Biochemist: The target is a bacterial ferritin-like domain-containing protein: MTPIRSLQDLIHLDMDAIKAYEQAIKACEHEKVKTQLRSFQGDHQRHVQDLSEELRKLGEQPDVRTDLKGFFIEAFTAVASHGTKSALMAMRGNEQLTTARYKAALDLQDVPDTTKGIVRKNYADEQRHLEWIKMALDQEIWKQEQPAQPGQP

The starting minibinder has 77 residues: QKKFSRKELAEEAIKIVEKSGLSPKEIAEIKELIVKLEGDPKAAAKALKSLPESKADEYDAYIDMAMFFAEERLAAQ

In silico complex, binder last:
Amino acid sequence: MTPIRSLQDLIHLDMDAIKAYEQAIKACEHEKVKTQLRSFQGDHQRHVQDLSEELRKLGEQPDVRTDLKGFFIEAFTAVASHGTKSALMAMRGNEQLTTARYKAALDLQDVPDTTKGIVRKNYADEQRHLEWIKMALDQEIWKQEQPAQPGQP
Amino acid sequence: QKKFSRKELAEEAIKIVEKSGLSPKEIAEIKELIVKLEGDPKAAAKALKSLPESKADEYDAYIDMAMFFAEERLAAQ
Repeated sequence: MTPIRSLQDLIHLDMDAIKAYEQAIKACEHEKVKTQLRSFQGDHQRHVQDLSEELRKLGEQPDVRTDLKGFFIEAFTAVASHGTKSALMAMRGNEQLTTARYKAALDLQDVPDTTKGIVRKNYADEQRHLEWIKMALDQEIWKQEQPAQPGQP
Repeated sequence: QKKFSRKELAEEAIKIVEKSGLSPKEIAEIKELIVKLEGDPKAAAKALKSLPESKADEYDAYIDMAMFFAEERLAAQ
């Protein structure tokens, strides 16, 4: 697989993650968790933007679309039915996959240093997402009372 | 409390992996690991660690998702 196709596969991976987060956010009732999931979704959107720009610098036209596989389709279905805990569990699986795929991409050869830098930056985002989700599940944060915040979200 | 046998979970997870869109080789390897996980979790963990690190990480993610969705699917029945 060429470096170009590897970068394109990461764009599809991030597009799939954006769609999974869309469903998780809709199903999530806990406002603090929902806010965090929106932030993580935004990072995946920036990943698509940054990778697309790198492809254009390499003379390629990025293919910005989803490539939804059975696992992501199942995640959409499960999340829509089951609330905050299930949303977090589905996104844990999603971020485990994105972390693994970005980790593999750190070994890409014959790409510019700027491209390697973006892959490393995106990998760090995936690790941060996964670590937060694991902590949220471990502490069962959805069982905690949401603090009342007068006049503030 | 939802209680599903390890066999029920493994069987459902295998169905999910078969529909995953992964390559036939990847599907076969992951199914074998799920079967090991059902019968001998230490052997499954050891088999994962014998793989190159990036492949082991990907397979671990796929197995975790398959087992999670298997449990969710069974609970919804």

Where do they meet?

Structural biologist: Mainly along binder helix 4, which covers the target's nonpolar Phe71, Met89 and Leu97, with salt bridges to Arg101 and Lys103 at one end. All structures and outcomes here are computed predictions, not assay measurements.

Biochemist: What does S20G/E58G/F69W do?

Structural biologist: Binder Ser20 and Phe69 touch target Phe71, and Glu58 pairs with target Arg101. This candidate underperforms the start badly in silico, with no reliable pose. Glycine may cost both a salt bridge and helix stability, but the substitutions' effects are inseparable.

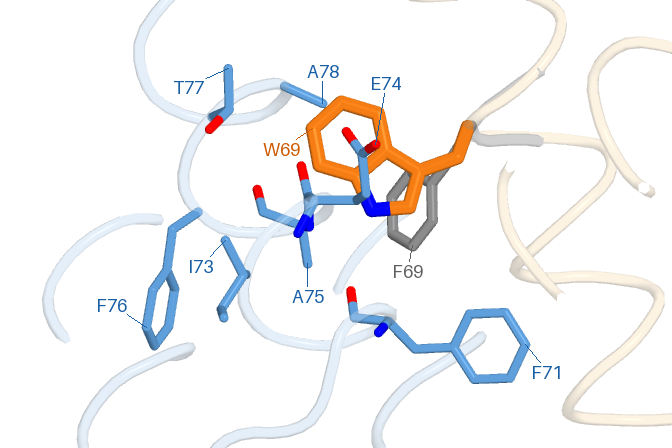
F69W overlaid on the earlier pose near target Phe71 and Ala75, with the old side chain gray, the new orange and target residues blue. Dashes in these pictures mark polar contacts in a single prediction; the description keeps to bonds found in a majority of the models.

Biochemist: And A61L/F68S/E72L?

Structural biologist: Binder Ala61 touches target Gln96 and Leu97, Phe68 covers target Met89 and Ala90, and Glu72 hydrogen-bonds to target His82. The combination underperforms. Both leucines make contact, but Ser68 has no stable partner and the salt bridges to target Lys103 disappear, either of which could explain it.

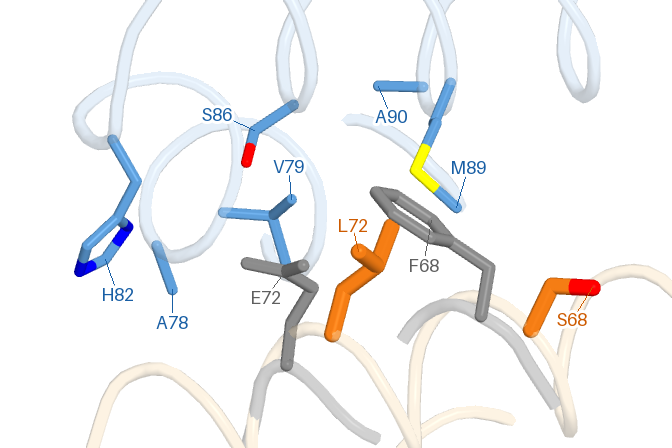
E72L and F68S near target Val79, His82 and Met89.

Biochemist: What about V17R?

Structural biologist: Binder Val17 only grazes target Phe71. Arginine underperforms, leaving the pose uncertain. So slight a contact doesn't explain why.

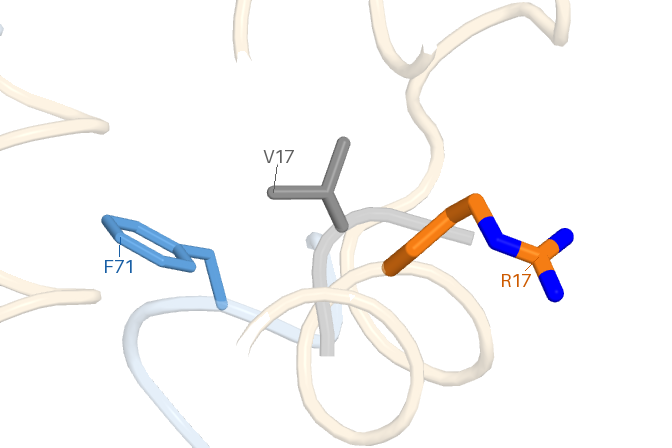
V17R beside target Phe71.

Biochemist: How does E38K/D57E/E72L fare?

Structural biologist: Binder Glu38 has no lasting target contact, Asp57 pairs with target Lys103, and Glu72 bonds to target His82. This outperforms the start in silico and becomes the working design. Glu57 keeps the bridge, Leu72 rests against the histidine, and Lys38 stays unengaged. Longer reach or nonpolar packing may help, though neither is isolated.

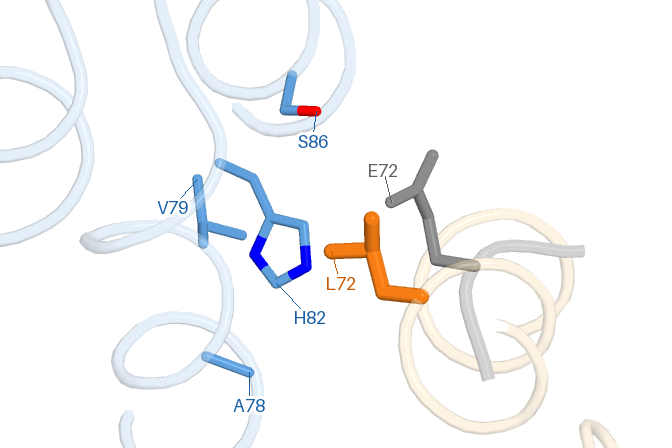
E72L near target Val79 and His82.

Biochemist: What happens with E57K?

Structural biologist: Binder Glu57 pairs with target Lys103. Reversing its charge underperforms the working design by a wide margin. Two lysines now sit close together, and binder Glu53 loses its bridge too, suggesting this spot needs negative charge.

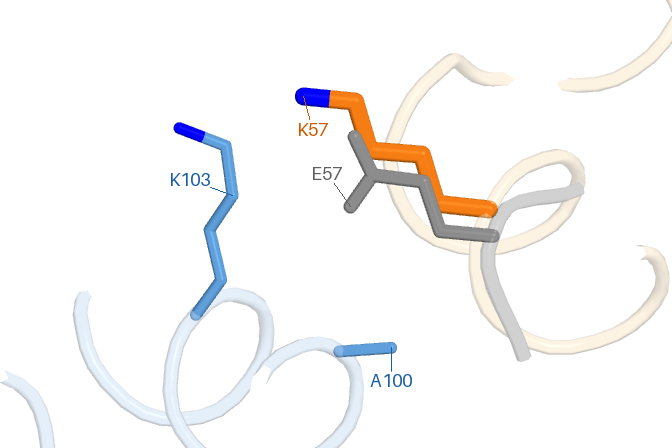
E57K near target Ala100 and Lys103.

Biochemist: And S20V/L22M/F68Q?

Structural biologist: Binder Ser20 meets target Phe71, Leu22 brushes target Lys69, and Phe68 covers target Ser86, Met89 and Ala90. The candidate greatly underperforms and cannot be placed with confidence. Replacing an aromatic ring with a polar amide is one plausible cause.

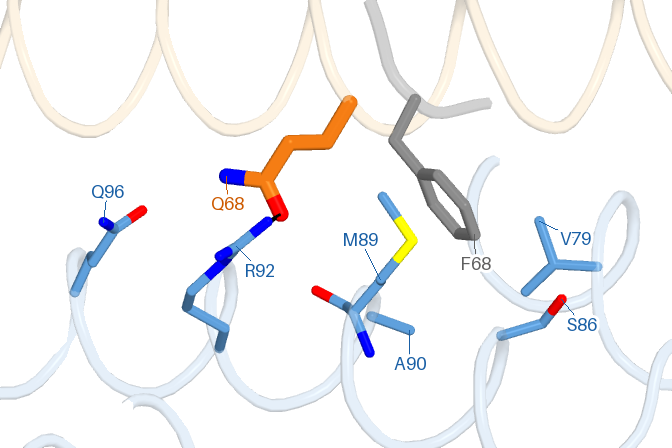
F68Q near target Ser86, Met89 and Ala90.

Biochemist: What of I16L/S20W/S54T?

Structural biologist: Binder Ile16 touches target Phe71 and Phe72, Ser20 shares the first ring, and Ser54 meets target Ala104. These underperform together. Trp20 and Thr54 gain neighbors, but Leu16 leaves both rings and binder Met65 loses target Leu97, perhaps outweighing those gains.

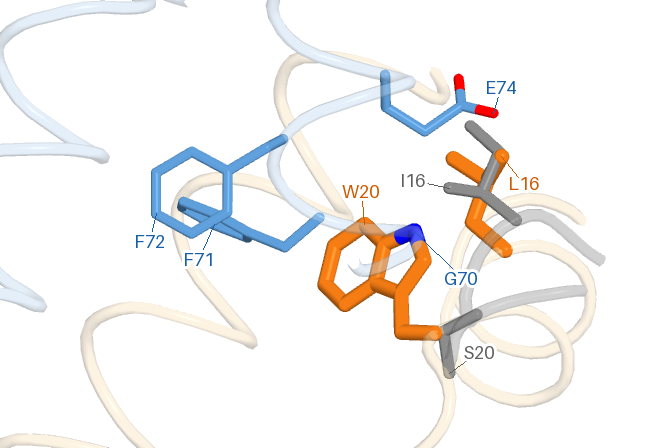
S20W and I16L near target Phe71, Phe72 and Glu74.

Biochemist: And M65I alone?

Structural biologist: Binder Met65 lies among target Phe72, Phe76, Gly93 and Leu97. Isoleucine underperforms in silico. It picks up target Phe71 but loses Phe76 and Leu97, probably because its shorter, branched side chain cannot span the pocket.

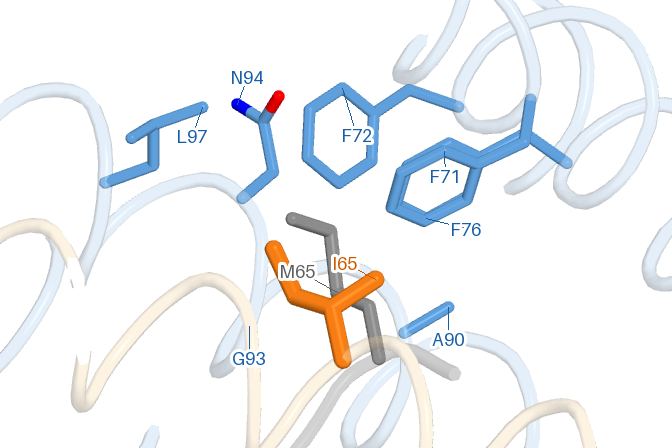
M65I among target Phe72, Phe76 and Leu97.

Biochemist: What comes of E58Q/M65V/L72H?

Structural biologist: Binder Glu58 touches target Leu97 and Arg101, Met65 occupies that pocket, and Leu72 meets target His82. This underperforms severely, without a dependable pose. Valine may share isoleucine's limited reach, although the other substitutions could contribute.

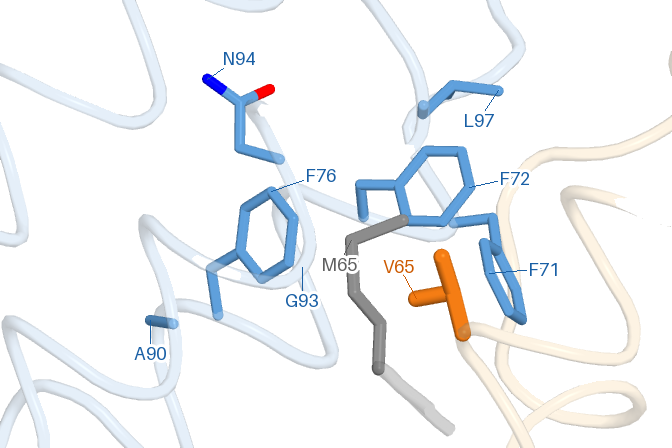
M65V among target Phe72, Phe76 and Gly93.

Biochemist: How about Y62R?

Structural biologist: Binder Tyr62 lies against target Phe72 and Leu97. Arginine outperforms it in silico and joins the working design. It retains the leucine contact and hydrogen-bonds to the backbone of target Lys69. Elsewhere, binder Lys19 gains a bridge to target Glu74, and Phe69 reaches target Ala90. These gains apparently outweigh the nearby positive charge of target Arg101.

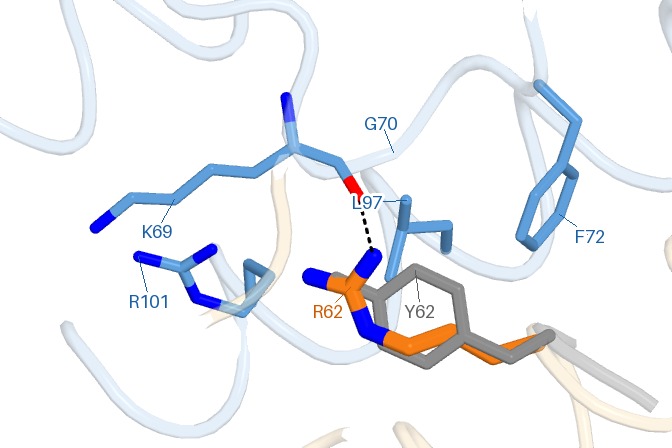
Y62R near target Lys69, Leu97 and Arg101.

Biochemist: And S20F?

Structural biologist: Binder Ser20, in a loop, now touches target Phe72. Phenylalanine underperforms. It finds no stable contact, and binder Ile16 and Phe69 both lose that target ring, suggesting that bulk here disturbs neighboring packing.

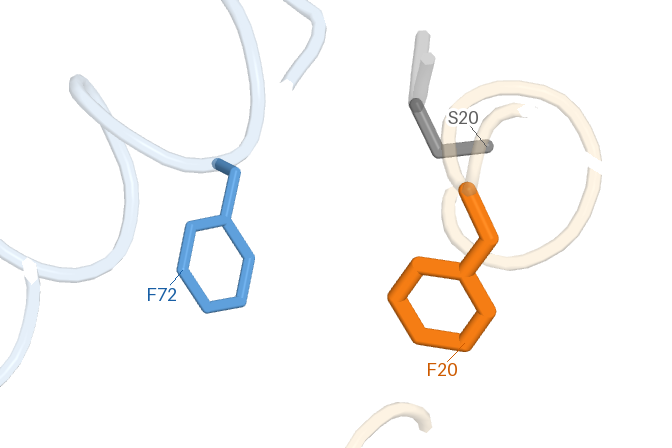
S20F beside target Phe72.

Biochemist: What does L22P/E58F/R62Q do?

Structural biologist: Binder Leu22 and Arg62 engage target Lys69, while Glu58 pairs with target Arg101. The result underperforms heavily. Phe58 contacts target Leu97 and Ala100, but Pro22 and Gln62 only skim the surface. Losing the backbone hydrogen bond and the bridges from binder positions 53 and 58 probably matters, despite a new bridge from binder Glu26.

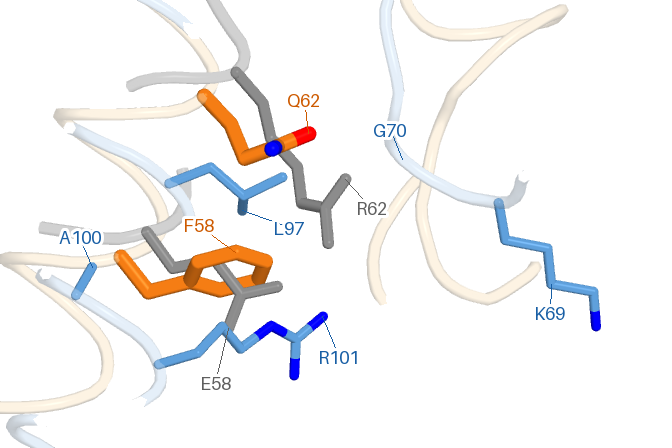
R62Q and E58F near target Lys69, Leu97 and Arg101.

Biochemist: And A66R?

Structural biologist: Binder Ala66 sits against target Phe72. Arginine underperforms by far, and no trustworthy pose emerges. A long, charged side chain probably fits poorly against that ring.

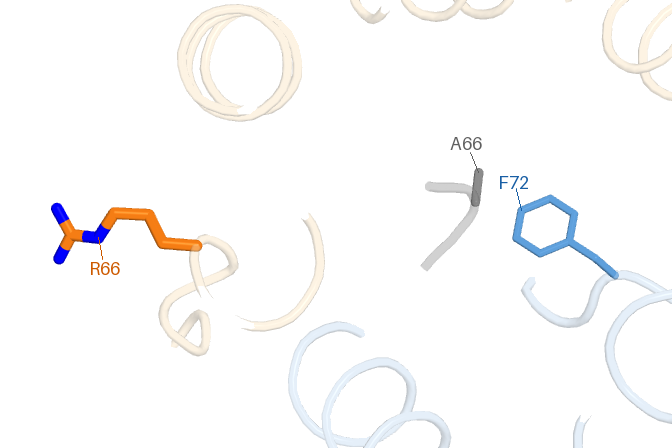
A66R overlaid on the earlier pose beside target Phe72.

Biochemist: What about G21Q/D60N/M65W?

Structural biologist: Binder Gly21 grazes target Leu68 and Lys69, Asp60 has no regular target partner, and Met65 now touches target Phe72, Gly93 and Asn94. The candidate outperforms in silico, so all three carry forward. Trp65 keeps those contacts, adds target Gly70, Phe76 and Leu97, and hydrogen-bonds to target Ala90's backbone. Gln21 settles against target Leu68, while Asn60 remains unengaged. Better pocket filling is a likely reason, but tryptophan's share isn't isolated.

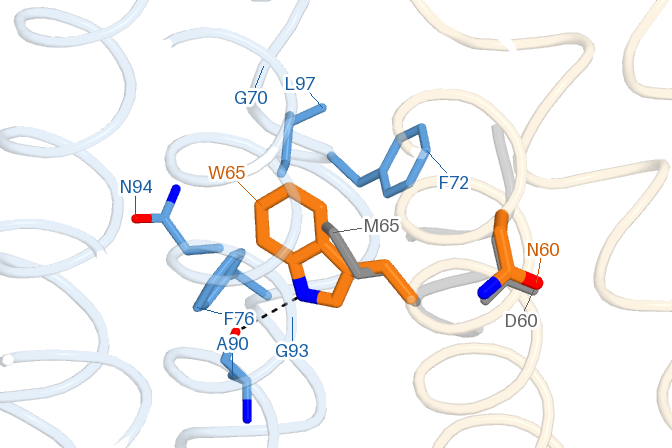
M65W and D60N with target Phe76, Ala90 and Leu97.

Biochemist: How does K19H/S54F/L72W compare?

Structural biologist: Binder Lys19 pairs with target Glu74, Ser54 meets target Ala104, and Leu72 touches target Ala78, Val79 and His82. This underperforms sharply. His19 and Phe54 make only glancing contact, and Trp72 trades target Ala78 for Ser86. The lost salt bridge and added bulk may both contribute.

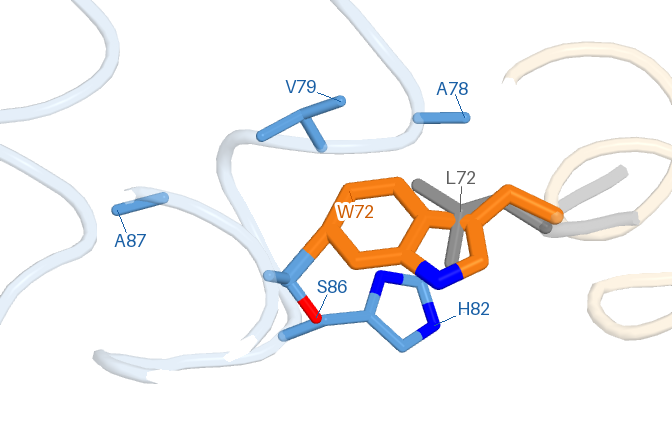
L72W near target Val79, His82 and Ser86.

Biochemist: And L22K/A61V/R73E?

Structural biologist: Binder Leu22 touches target Lys69, Ala61 meets target Gln96 and Leu97, and Arg73 now lacks a consistent target contact. The set greatly underperforms, with its placement unresolved. Repulsion between lysines or valine's poor helix preference could be responsible.

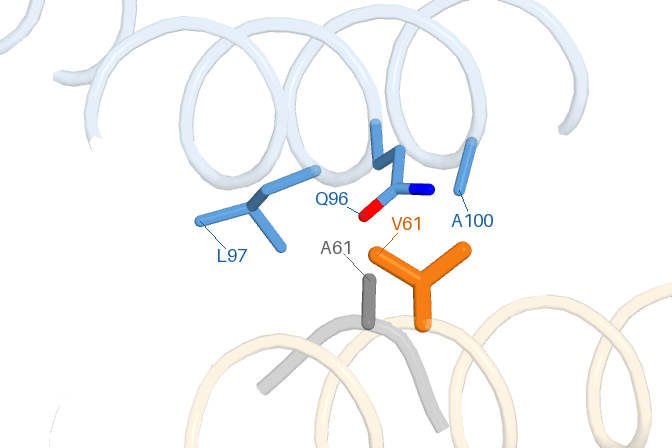
A61V near target Gln96 and Leu97.

Biochemist: What happens with F68W?

Structural biologist: Binder Phe68 covers target Ser86, Met89 and Ala90. Tryptophan underperforms drastically in silico. It keeps only the latter two, while binder Trp65 loses target Phe76 and Leu97, and binder Phe69 also loses Phe76. The larger ring seems to displace its neighbors.

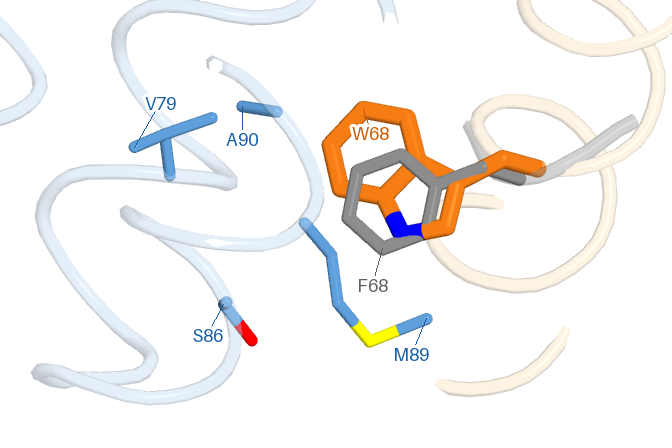
F68W near target Ser86, Met89 and Ala90.

Biochemist: Which design is best overall?

Structural biologist: The one carrying G21Q/E38K/D57E/D60N/Y62R/M65W/E72L, which far outperforms the start in silico and has a confidently predicted interface: QKKFSRKELAEEAIKIVEKSQLSPKEIAEIKELIVKLKGDPKAAAKALKSLPESKAEEYNARIDWAMFFAELRLAAQ

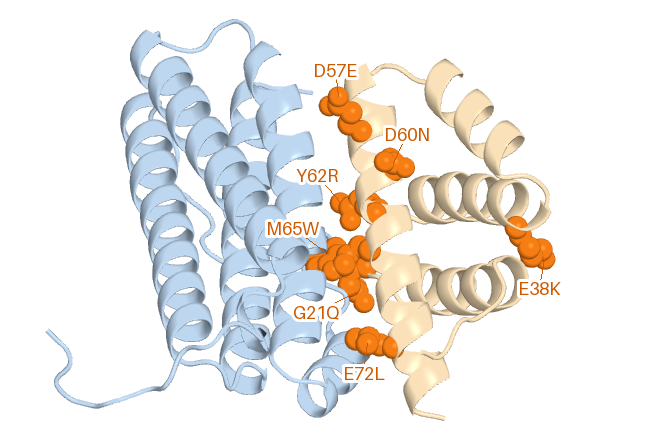
The final complex, with the target pale blue, the binder pale orange and side chains that differ from the start as orange spheres.

Biochemist: So what does this target want from a binder?

Structural biologist: The predictions favor a nonpolar helix face: a large aromatic at binder position 65 reaching target Phe76 and Leu97, phenylalanines at 68 and 69, leucine at 72, and alanines at 61 and 66. Binder Ile16 adds cover for target Phe72.

Around that core, they favor acids at binder positions 53 and 57 for target Lys103 and at 58 for target Arg101, lysine at 19 for target Glu74, and arginine at 62 for the backbone of target Lys69. Several of these preferences rest on contacts or combined substitutions alone.

Single substitutions give the clearest predicted warnings: avoid arginine at binder positions 17 and 66, a bulky ring at 20, positive charge at 57, a short branched side chain at 65, and tryptophan at 68.